A tryptophan on a loop marked this site on the target, a metal-binding protein from Bacillota. The surrounding surface offered methionines, tyrosines and scattered charges to a helical minibinder of 64 residues.

Target sequence: MERLMTLARENGFTRWGAANLSAFQPLASVRAMCAADRCGQYGKNWACPPACGSLTQAAAAIARCRRGLLVQTTGPLAHPLDYPAMESLARQHKKSFQGFARQARLLHPGCLALTAGACTLCARCTCPTRPCRYPSKRLTSMEAYGLWVSDICQKSGLPYNYGPQTLTYTSCVLIAEE

Starting binder sequence: MSKKLAEKIVEALKELFPEEYEFAKEEFGGEFDEKNPEKAVDIIWKNIPPDQATEIAKKVAKEN

This is the structural model for those sequences.
């Protein structure tokens, strides 16, 4: 865990904290929101449903893990509608998590890295017609796993939101060993 | 946040992400009060994915 926390700091995350794995319960209601396809990636991305697997498979993957680290990117907004700052925070978090997940997988082969949002490694995902170009680098989100991220943060003792006029992205790495 | 802005944010959530809106009503029904849109926005912001918050902000900003 100390090594993962060092990696989180080095990759530029704003906050991190120990994950409460008992809170990692895949929920059909959360997965159903992905099926509404508001982002346009359902069935078109190897990291999104249905290709990312069933909730039963998600639960099994989580059950192999013993510990985890939640990592967050948070920052201020100049006003409530400051979507350019929101988009900048999204890009910052994505870059930080790609670096963090790569290093975590080297340190703990078989760890479960769950990002925020759809996989963006390719300009156009090969799903469903061709195999994924980068299966070892592909990152599925906590939400695609049916995880209610705000509830997980609360049960882990970590805020999901850091106050008015802020935005926070949360992702995690779960490991099988201590 | 003004009451008028909060009302616009709630309307944008209902339009863009009706499933997430219904989820919030179910989970926070006793605390979720559309007659107090500022409180409703606070509950929503503390629970929805940040990418969705961004899309809501973009929609409301473009309507003004």
């Amino acid at each position: 865990m100390e090594r993962l926390m060092t990696l989180a700091r080095e990759n530029g995350f704003t906050r991190w904290g120990a994950a409460n794995l008992s809170a990692f319960q895949p929920l059909a209601s959360v997965r159903a929101m992905c099926a509404a396809d508001r982002c346009g990636q359902y069935g078109k991305n190897w990291a999104c449903p249905p290709a990312c697997g069933s909730l039963t498979q998600a639960a099994a993957a989580i059950a192999r893990c013993r510990r985890g680290l939640l990592v967050q990117t948070t920052g201020p907004l100049a006003h409530p509608l400051d979507y350019p700052a929101m988009e900048s925070l999204a890009r910052q978090h994505k870059k930080s998590f790609q670096g963090f997940a790569r290093q975590a997988r080297l340190l703990h082969p078989g760890c479960l890295a769950l990002t925020a949002g759809a996989c963006t490694l390719c300009a156009r995902c090969t799903c469903p017609t061709r195999p994924c170009r980068y299966p070892s680098k592909r990152l599925t989100s906590m939400e695609a796993y049916g995880l209610w991220v705000s509830d997980i943060c609360q049960k882990s003792g970590l805020p999901y939101n850091y106050g008015p006029q802020t935005l926070t992205y949360t992702s995690c790495v779960l490991i099988a060993e201590e | 946040m003004s009451k008028k802005l909060a009302e616009k944010i709630v309307e944008a959530l209902k339009e863009l992400f009706p499933e997430e809106y219904e989820f919030a009503k179910e989970e926070f029904g006793g605390e979720f009060d559309e007659k107090n849109p500022e409180k409703a926005v606070d509950i929503i912001w503390k629970n929805i994915p940040p990418d969705q918050a961004t899309e809501i902000a973009k929609k409301v900003a473009k309507e003004n």

All structures and outcomes described here were computed, not measured.

At the start, binder helix 2 lay against target M33 and the tryptophan, W148. Helix 3 and the following loop reached target S150 and Y160, while helix 4 ran from target Y169 to L81. Each design was built on the reference, the best binder so far, and compared with it.

## Design 1: L16W

With L16W, predicted binding weakened sharply. Binder L16, in helix 1, had only grazed target R38. The tryptophan variant formed a backbone hydrogen bond to R38, but binder P50 lost its packing on target T168. These changes hardly explained so large a drop; the bulky ring may have fitted poorly within the binder.

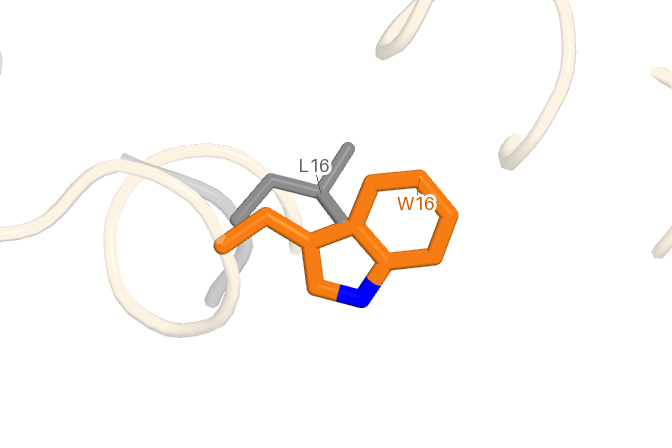
L16W, with no target residue near enough to draw; close-ups show the old side chain in gray, the new one in orange and target residues in blue. Throughout, dashed lines are the polar contacts of just the one model drawn; the discussion ignores those that don't recur across predictions.

## Design 2: K46Q

For the K46Q variant, modelled binding persisted about unchanged. Lysine and glutamine at this helix 3 position both brushed target S150, Y160 and N161, so the positive charge appeared to contribute little. The substitution was not kept.

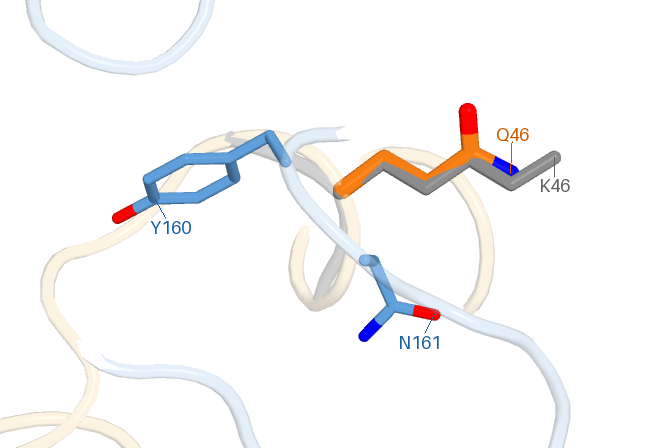
K46Q beside target Y160 and N161.

## Design 3: E27R

Predicted binding after E27R was about the same. The helix 2 glutamate had packed against target W148, whereas arginine made only glancing contact with W148 and S29. Neither the charge reversal nor the looser packing seemed to matter much, and E27 stayed.

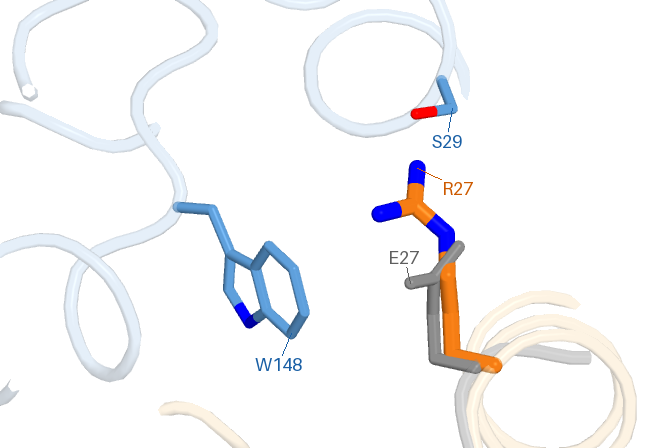
E27R beside target S29 and W148.

## Design 4: L5P+P50M

All told, the L5P+P50M variant was predicted to bind far more weakly. Binder L5 had rested on target L81, and P50, in helix 4, on target L167, T168 and Y169. The variant could not be placed reliably on the target. Proline may have disrupted helix 1, or methionine may have crowded the strand residues, but the two effects could not be separated.

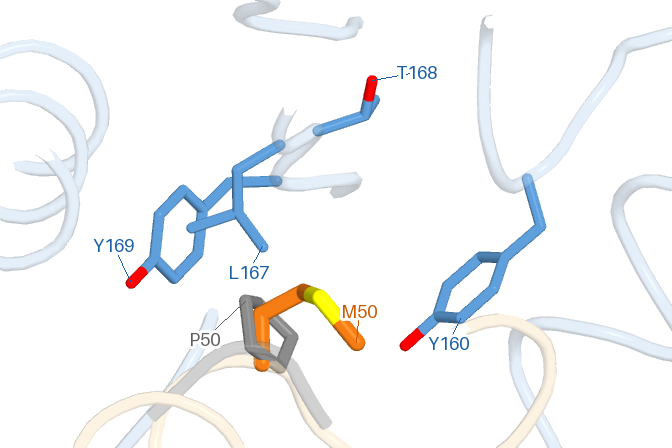
P50M beside target Y160, L167, T168 and Y169.

## Design 5: L5Y

The L5Y variant was a weaker binder than the reference in the predictions. Tyrosine still packed on target L81, so no lost contact accounted for the result. A branched aliphatic side chain probably suited that leucine better than a broad ring with a polar tip.

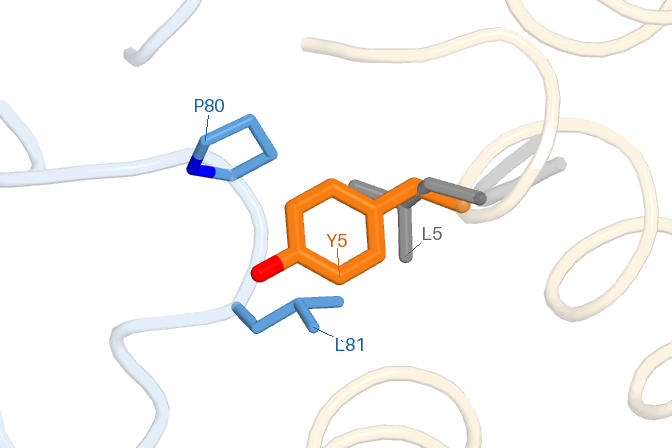
L5Y beside target P80 and L81.

## Design 6: N47D

In the N47D variant, the binder's predicted hold was essentially unchanged. Aspartate preserved this helix 3 residue's hydrogen bond to target S150 and added both a hydrogen bond and packing with W148. The cost of shielding a charge from water may have offset those gains. N47 was retained.

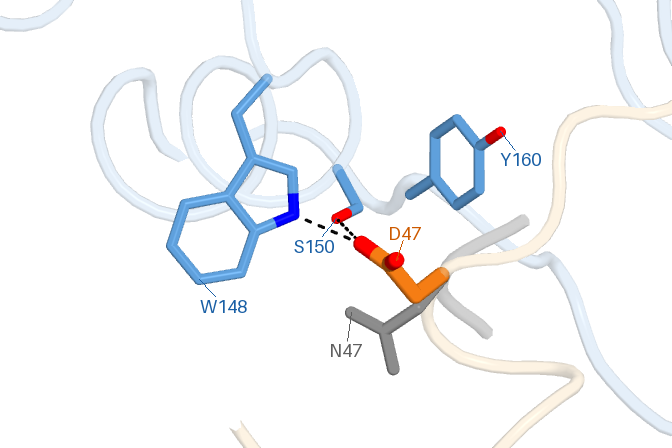
N47D beside target W148, S150 and Y160.

## Design 7: I48K+V60A

With I48K+V60A, computed binding fell steeply. Binder I48, in a loop, had hydrogen-bonded through its backbone to target Y160, and V60, in helix 4, had packed on target L81. No trustworthy binding arrangement emerged for the variant. Both substitutions removed branched hydrophobic side chains, and either could have undermined the fold or the interface.

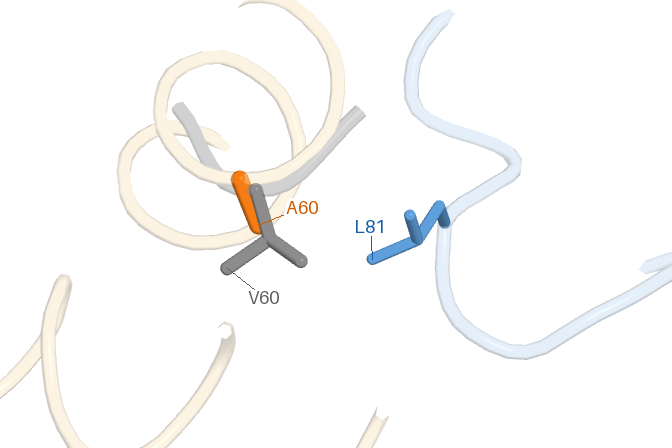
V60A beside target L81.

## Design 8: P50A

For the P50A variant, predicted binding deteriorated. Alanine kept contact with target L167 and Y169 but not T168, and binder D51 stopped packing on Y169. New packing of binder P49 on target E143 and a hydrogen bond from binder T54 to Y169 did not compensate. Proline's rigid ring probably helped seat the start of helix 4.

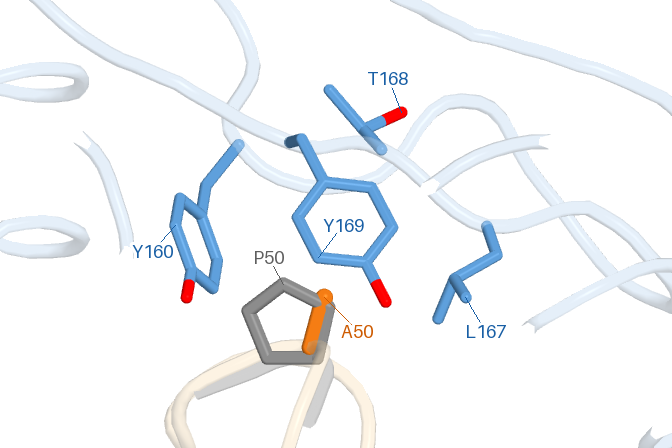
P50A beside target Y160, L167, T168 and Y169.

## Design 9: K46E

Modelled binding after K46E stayed about level. Glutamate skimmed target S150, Y160 and N161, just as lysine had. Positive, neutral and negative side chains had now fared alike here, suggesting a position indifferent to charge. K46 remained.

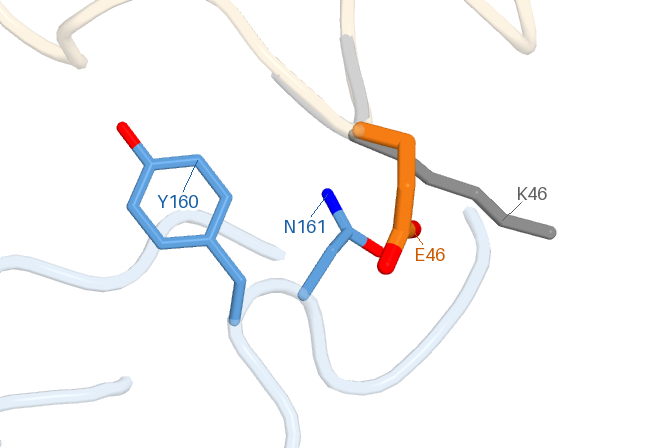
K46E beside target Y160 and N161.

## Design 10: E20S

All told, the E20S variant bound more strongly in the model. Serine, like glutamate, packed from helix 2 onto target M33. Binder F23 gained contact with target V30, while P50 lost T168. A small, uncharged residue beside the hydrophobic methionine may have let helix 2 settle more closely. This design became the reference.

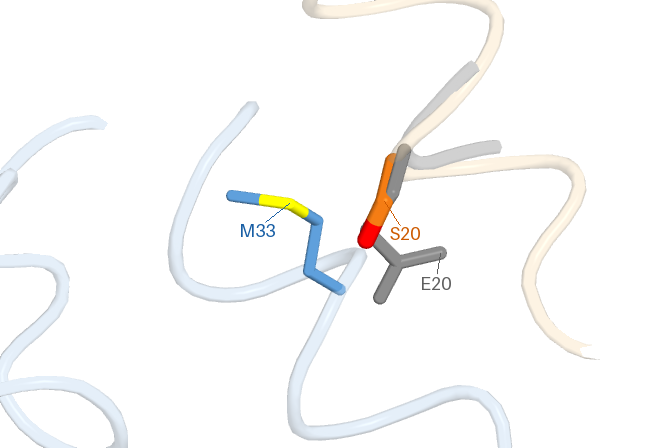
E20S beside target M33.

## Design 11: F28Y

The F28Y variant was predicted to be a weaker binder than the reference. The helix 2 ring still lay against target W148, but binder S20 no longer packed on target M33. The added hydroxyl may have been awkward to accommodate and nudged the helix away.

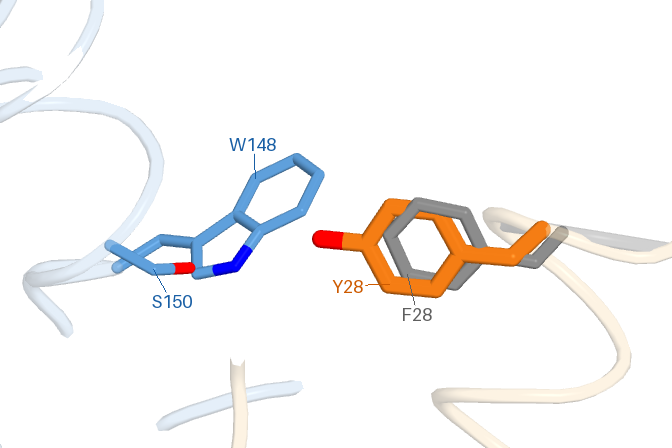
F28Y beside target W148 and S150.

## Design 12: F17L

In the F17L variant, the binder's predicted hold was much weaker. Binder F17, in the loop before helix 2, had packed on target R38; leucine met target D37 instead. An aromatic face can pair favorably with arginine's flat, charged group. Leucine cannot do the same, which may explain the loss.

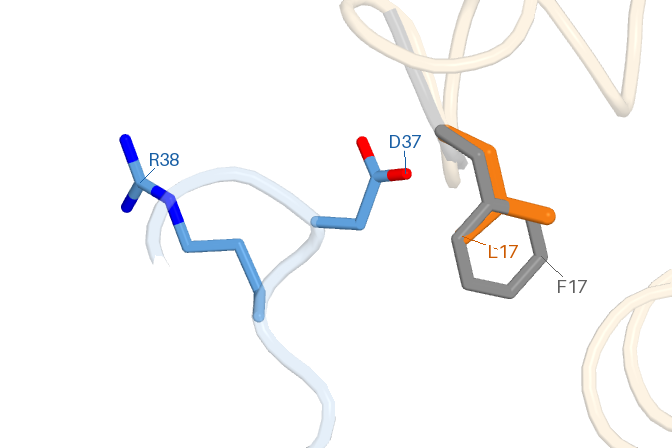
F17L beside target D37 and R38.

## Design 13: W45R

With W45R, predicted binding improved. The helix 3 tryptophan had made only light contact with target Y160 and N161. Arginine hydrogen-bonded to N161 and packed along N161, G163 and P164, while binder K46 gave up its contact with N161. A long, flexible hydrogen-bond donor seemed to suit this loop better than a rigid ring. W45R joined E20S in the reference.

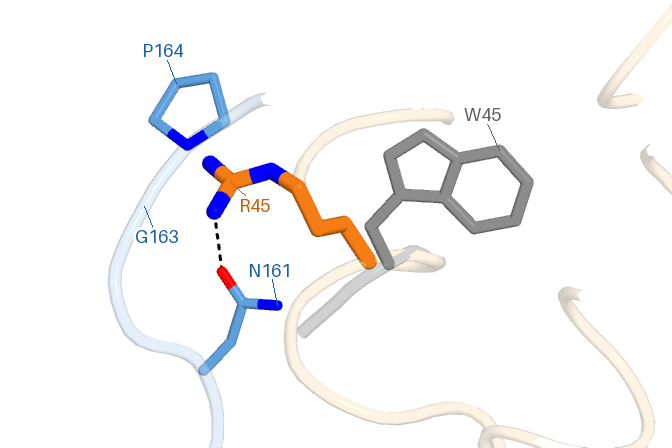
W45R beside target N161, G163 and P164.

## Design 14: P49F

For the P49F variant, modelled binding declined. The loop proline had sat at the fringe of target E143 and Y160. Phenylalanine packed on target M33 and E143, but binder F17 came away from target R38. The larger ring may have bought local contact at the expense of the pairing also lost with F17L.

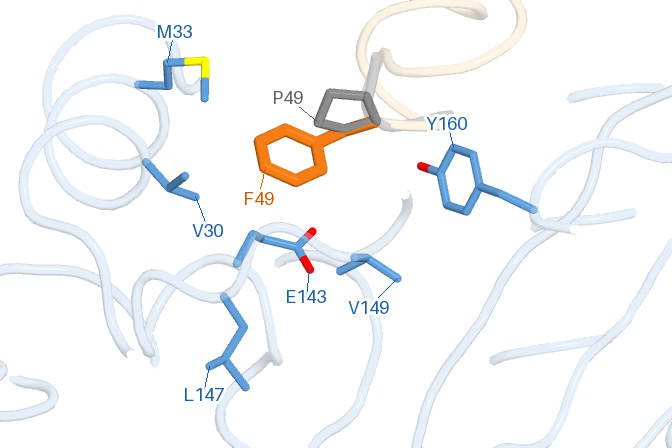
P49F beside target V30, M33, E143, L147, V149 and Y160.

## Design 15: V10I+A24L

Predicted binding after V10I+A24L was stronger. Neither position, in helices 1 and 2 respectively, touched the target consistently before or after, so interface contacts did not explain the gain. The larger hydrophobic side chains may have filled out the binder's core and steadied its helices. Their separate contributions were unknown, and both were carried forward.

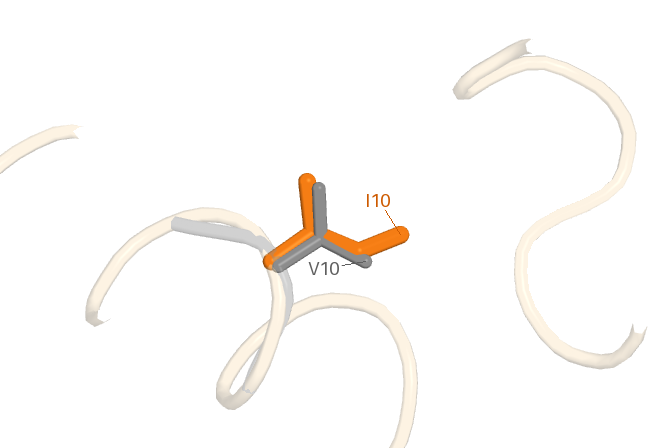
V10I, with no target residue near enough to draw.

## Design 16: F23D

All told, the F23D variant was predicted to bind more weakly. Binder F23 had spanned target S29, V30, M33 and W148, whereas aspartate only grazed M33. Binder E19 also lost target M33 and A36, and F28 lost W148. A short, charged side chain apparently could not cover this largely hydrophobic patch, loosening helix 2 with it.

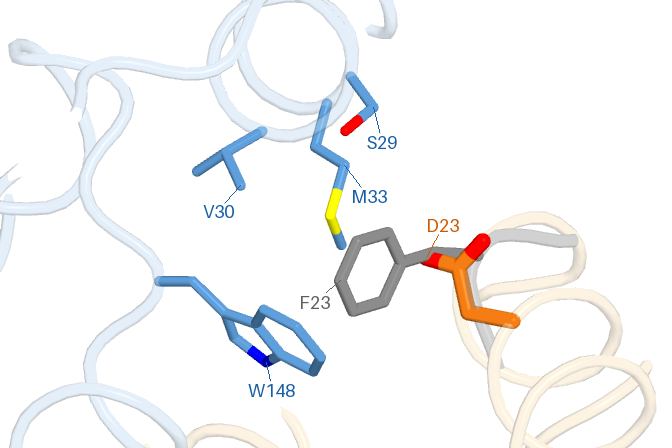
F23D beside target S29, V30, M33 and W148.

## Design 17: I48F+A57W

The I48F+A57W variant was a far weaker binder than the reference in the predictions. Binder F48 kept the backbone hydrogen bond to target Y160. W57, in helix 4, packed on target L81 and M86 as alanine had, and added a hydrogen bond to the backbone of P80. However, binder M1 lost target P80, R45 lost packing on N161 and G163, and binder E55 approached the like-charged target E87. The extra bulk probably displaced the binder, though neither substitution could be singled out.

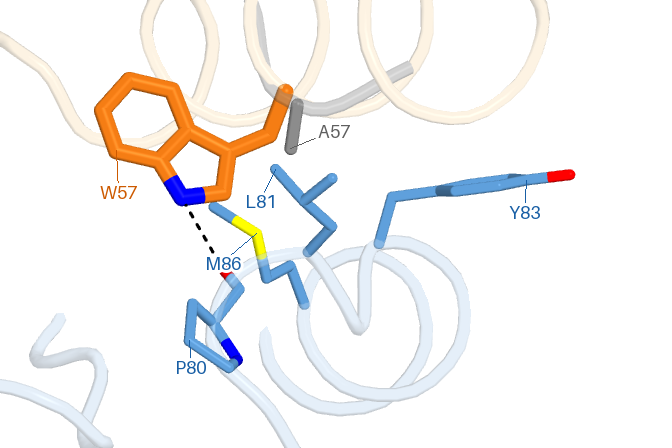
A57W beside target P80, L81, Y83 and M86.

## The overall best design

Design 15, carrying V10I+E20S+A24L+W45R, was the best overall. It was predicted to bind far more strongly than the starting binder, with a confidently modelled interface.

Final binder sequence: MSKKLAEKIIEALKELFPESYEFLKEEFGGEFDEKNPEKAVDIIRKNIPPDQATEIAKKVAKEN

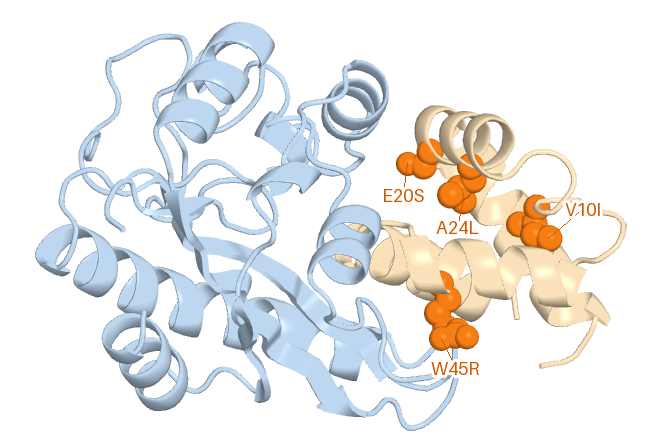
The final complex, with the target in pale blue, the binder in pale orange and side chains that differ from the start as orange spheres.

## What the target wanted

The predictions favored phenylalanines at binder positions 17, 23 and 28, facing target R38, the V30 and M33 patch, and W148. They preferred small, neutral S20 beside target M33, and R45 hydrogen-bonding to target N161 and, in the final model, the G163 backbone. Proline at 50 suited target L167 to Y169, and leucine at 5 suited target L81. Away from the interface, I10 and L24 were favored as a pair.

Binder helix 4 also supplied a hydrogen bond from D51 to target Y169, a salt bridge from K58 to target E87, and compact hydrophobic packing from A57, V60 and A61 around target L81. None of these was tested alone. Binder positions 27, 46 and 47 tolerated the charge changes tried.

The predictions argued against larger aromatic rings at 5, 16 and 49, a hydroxyl on F28, aspartate at 23, leucine at 17 and alanine at 50. They also disfavored all of the pairs L5P+P50M, I48K+V60A and I48F+A57W. Added contacts were no guarantee of better predicted binding, particularly when established ones were lost in exchange.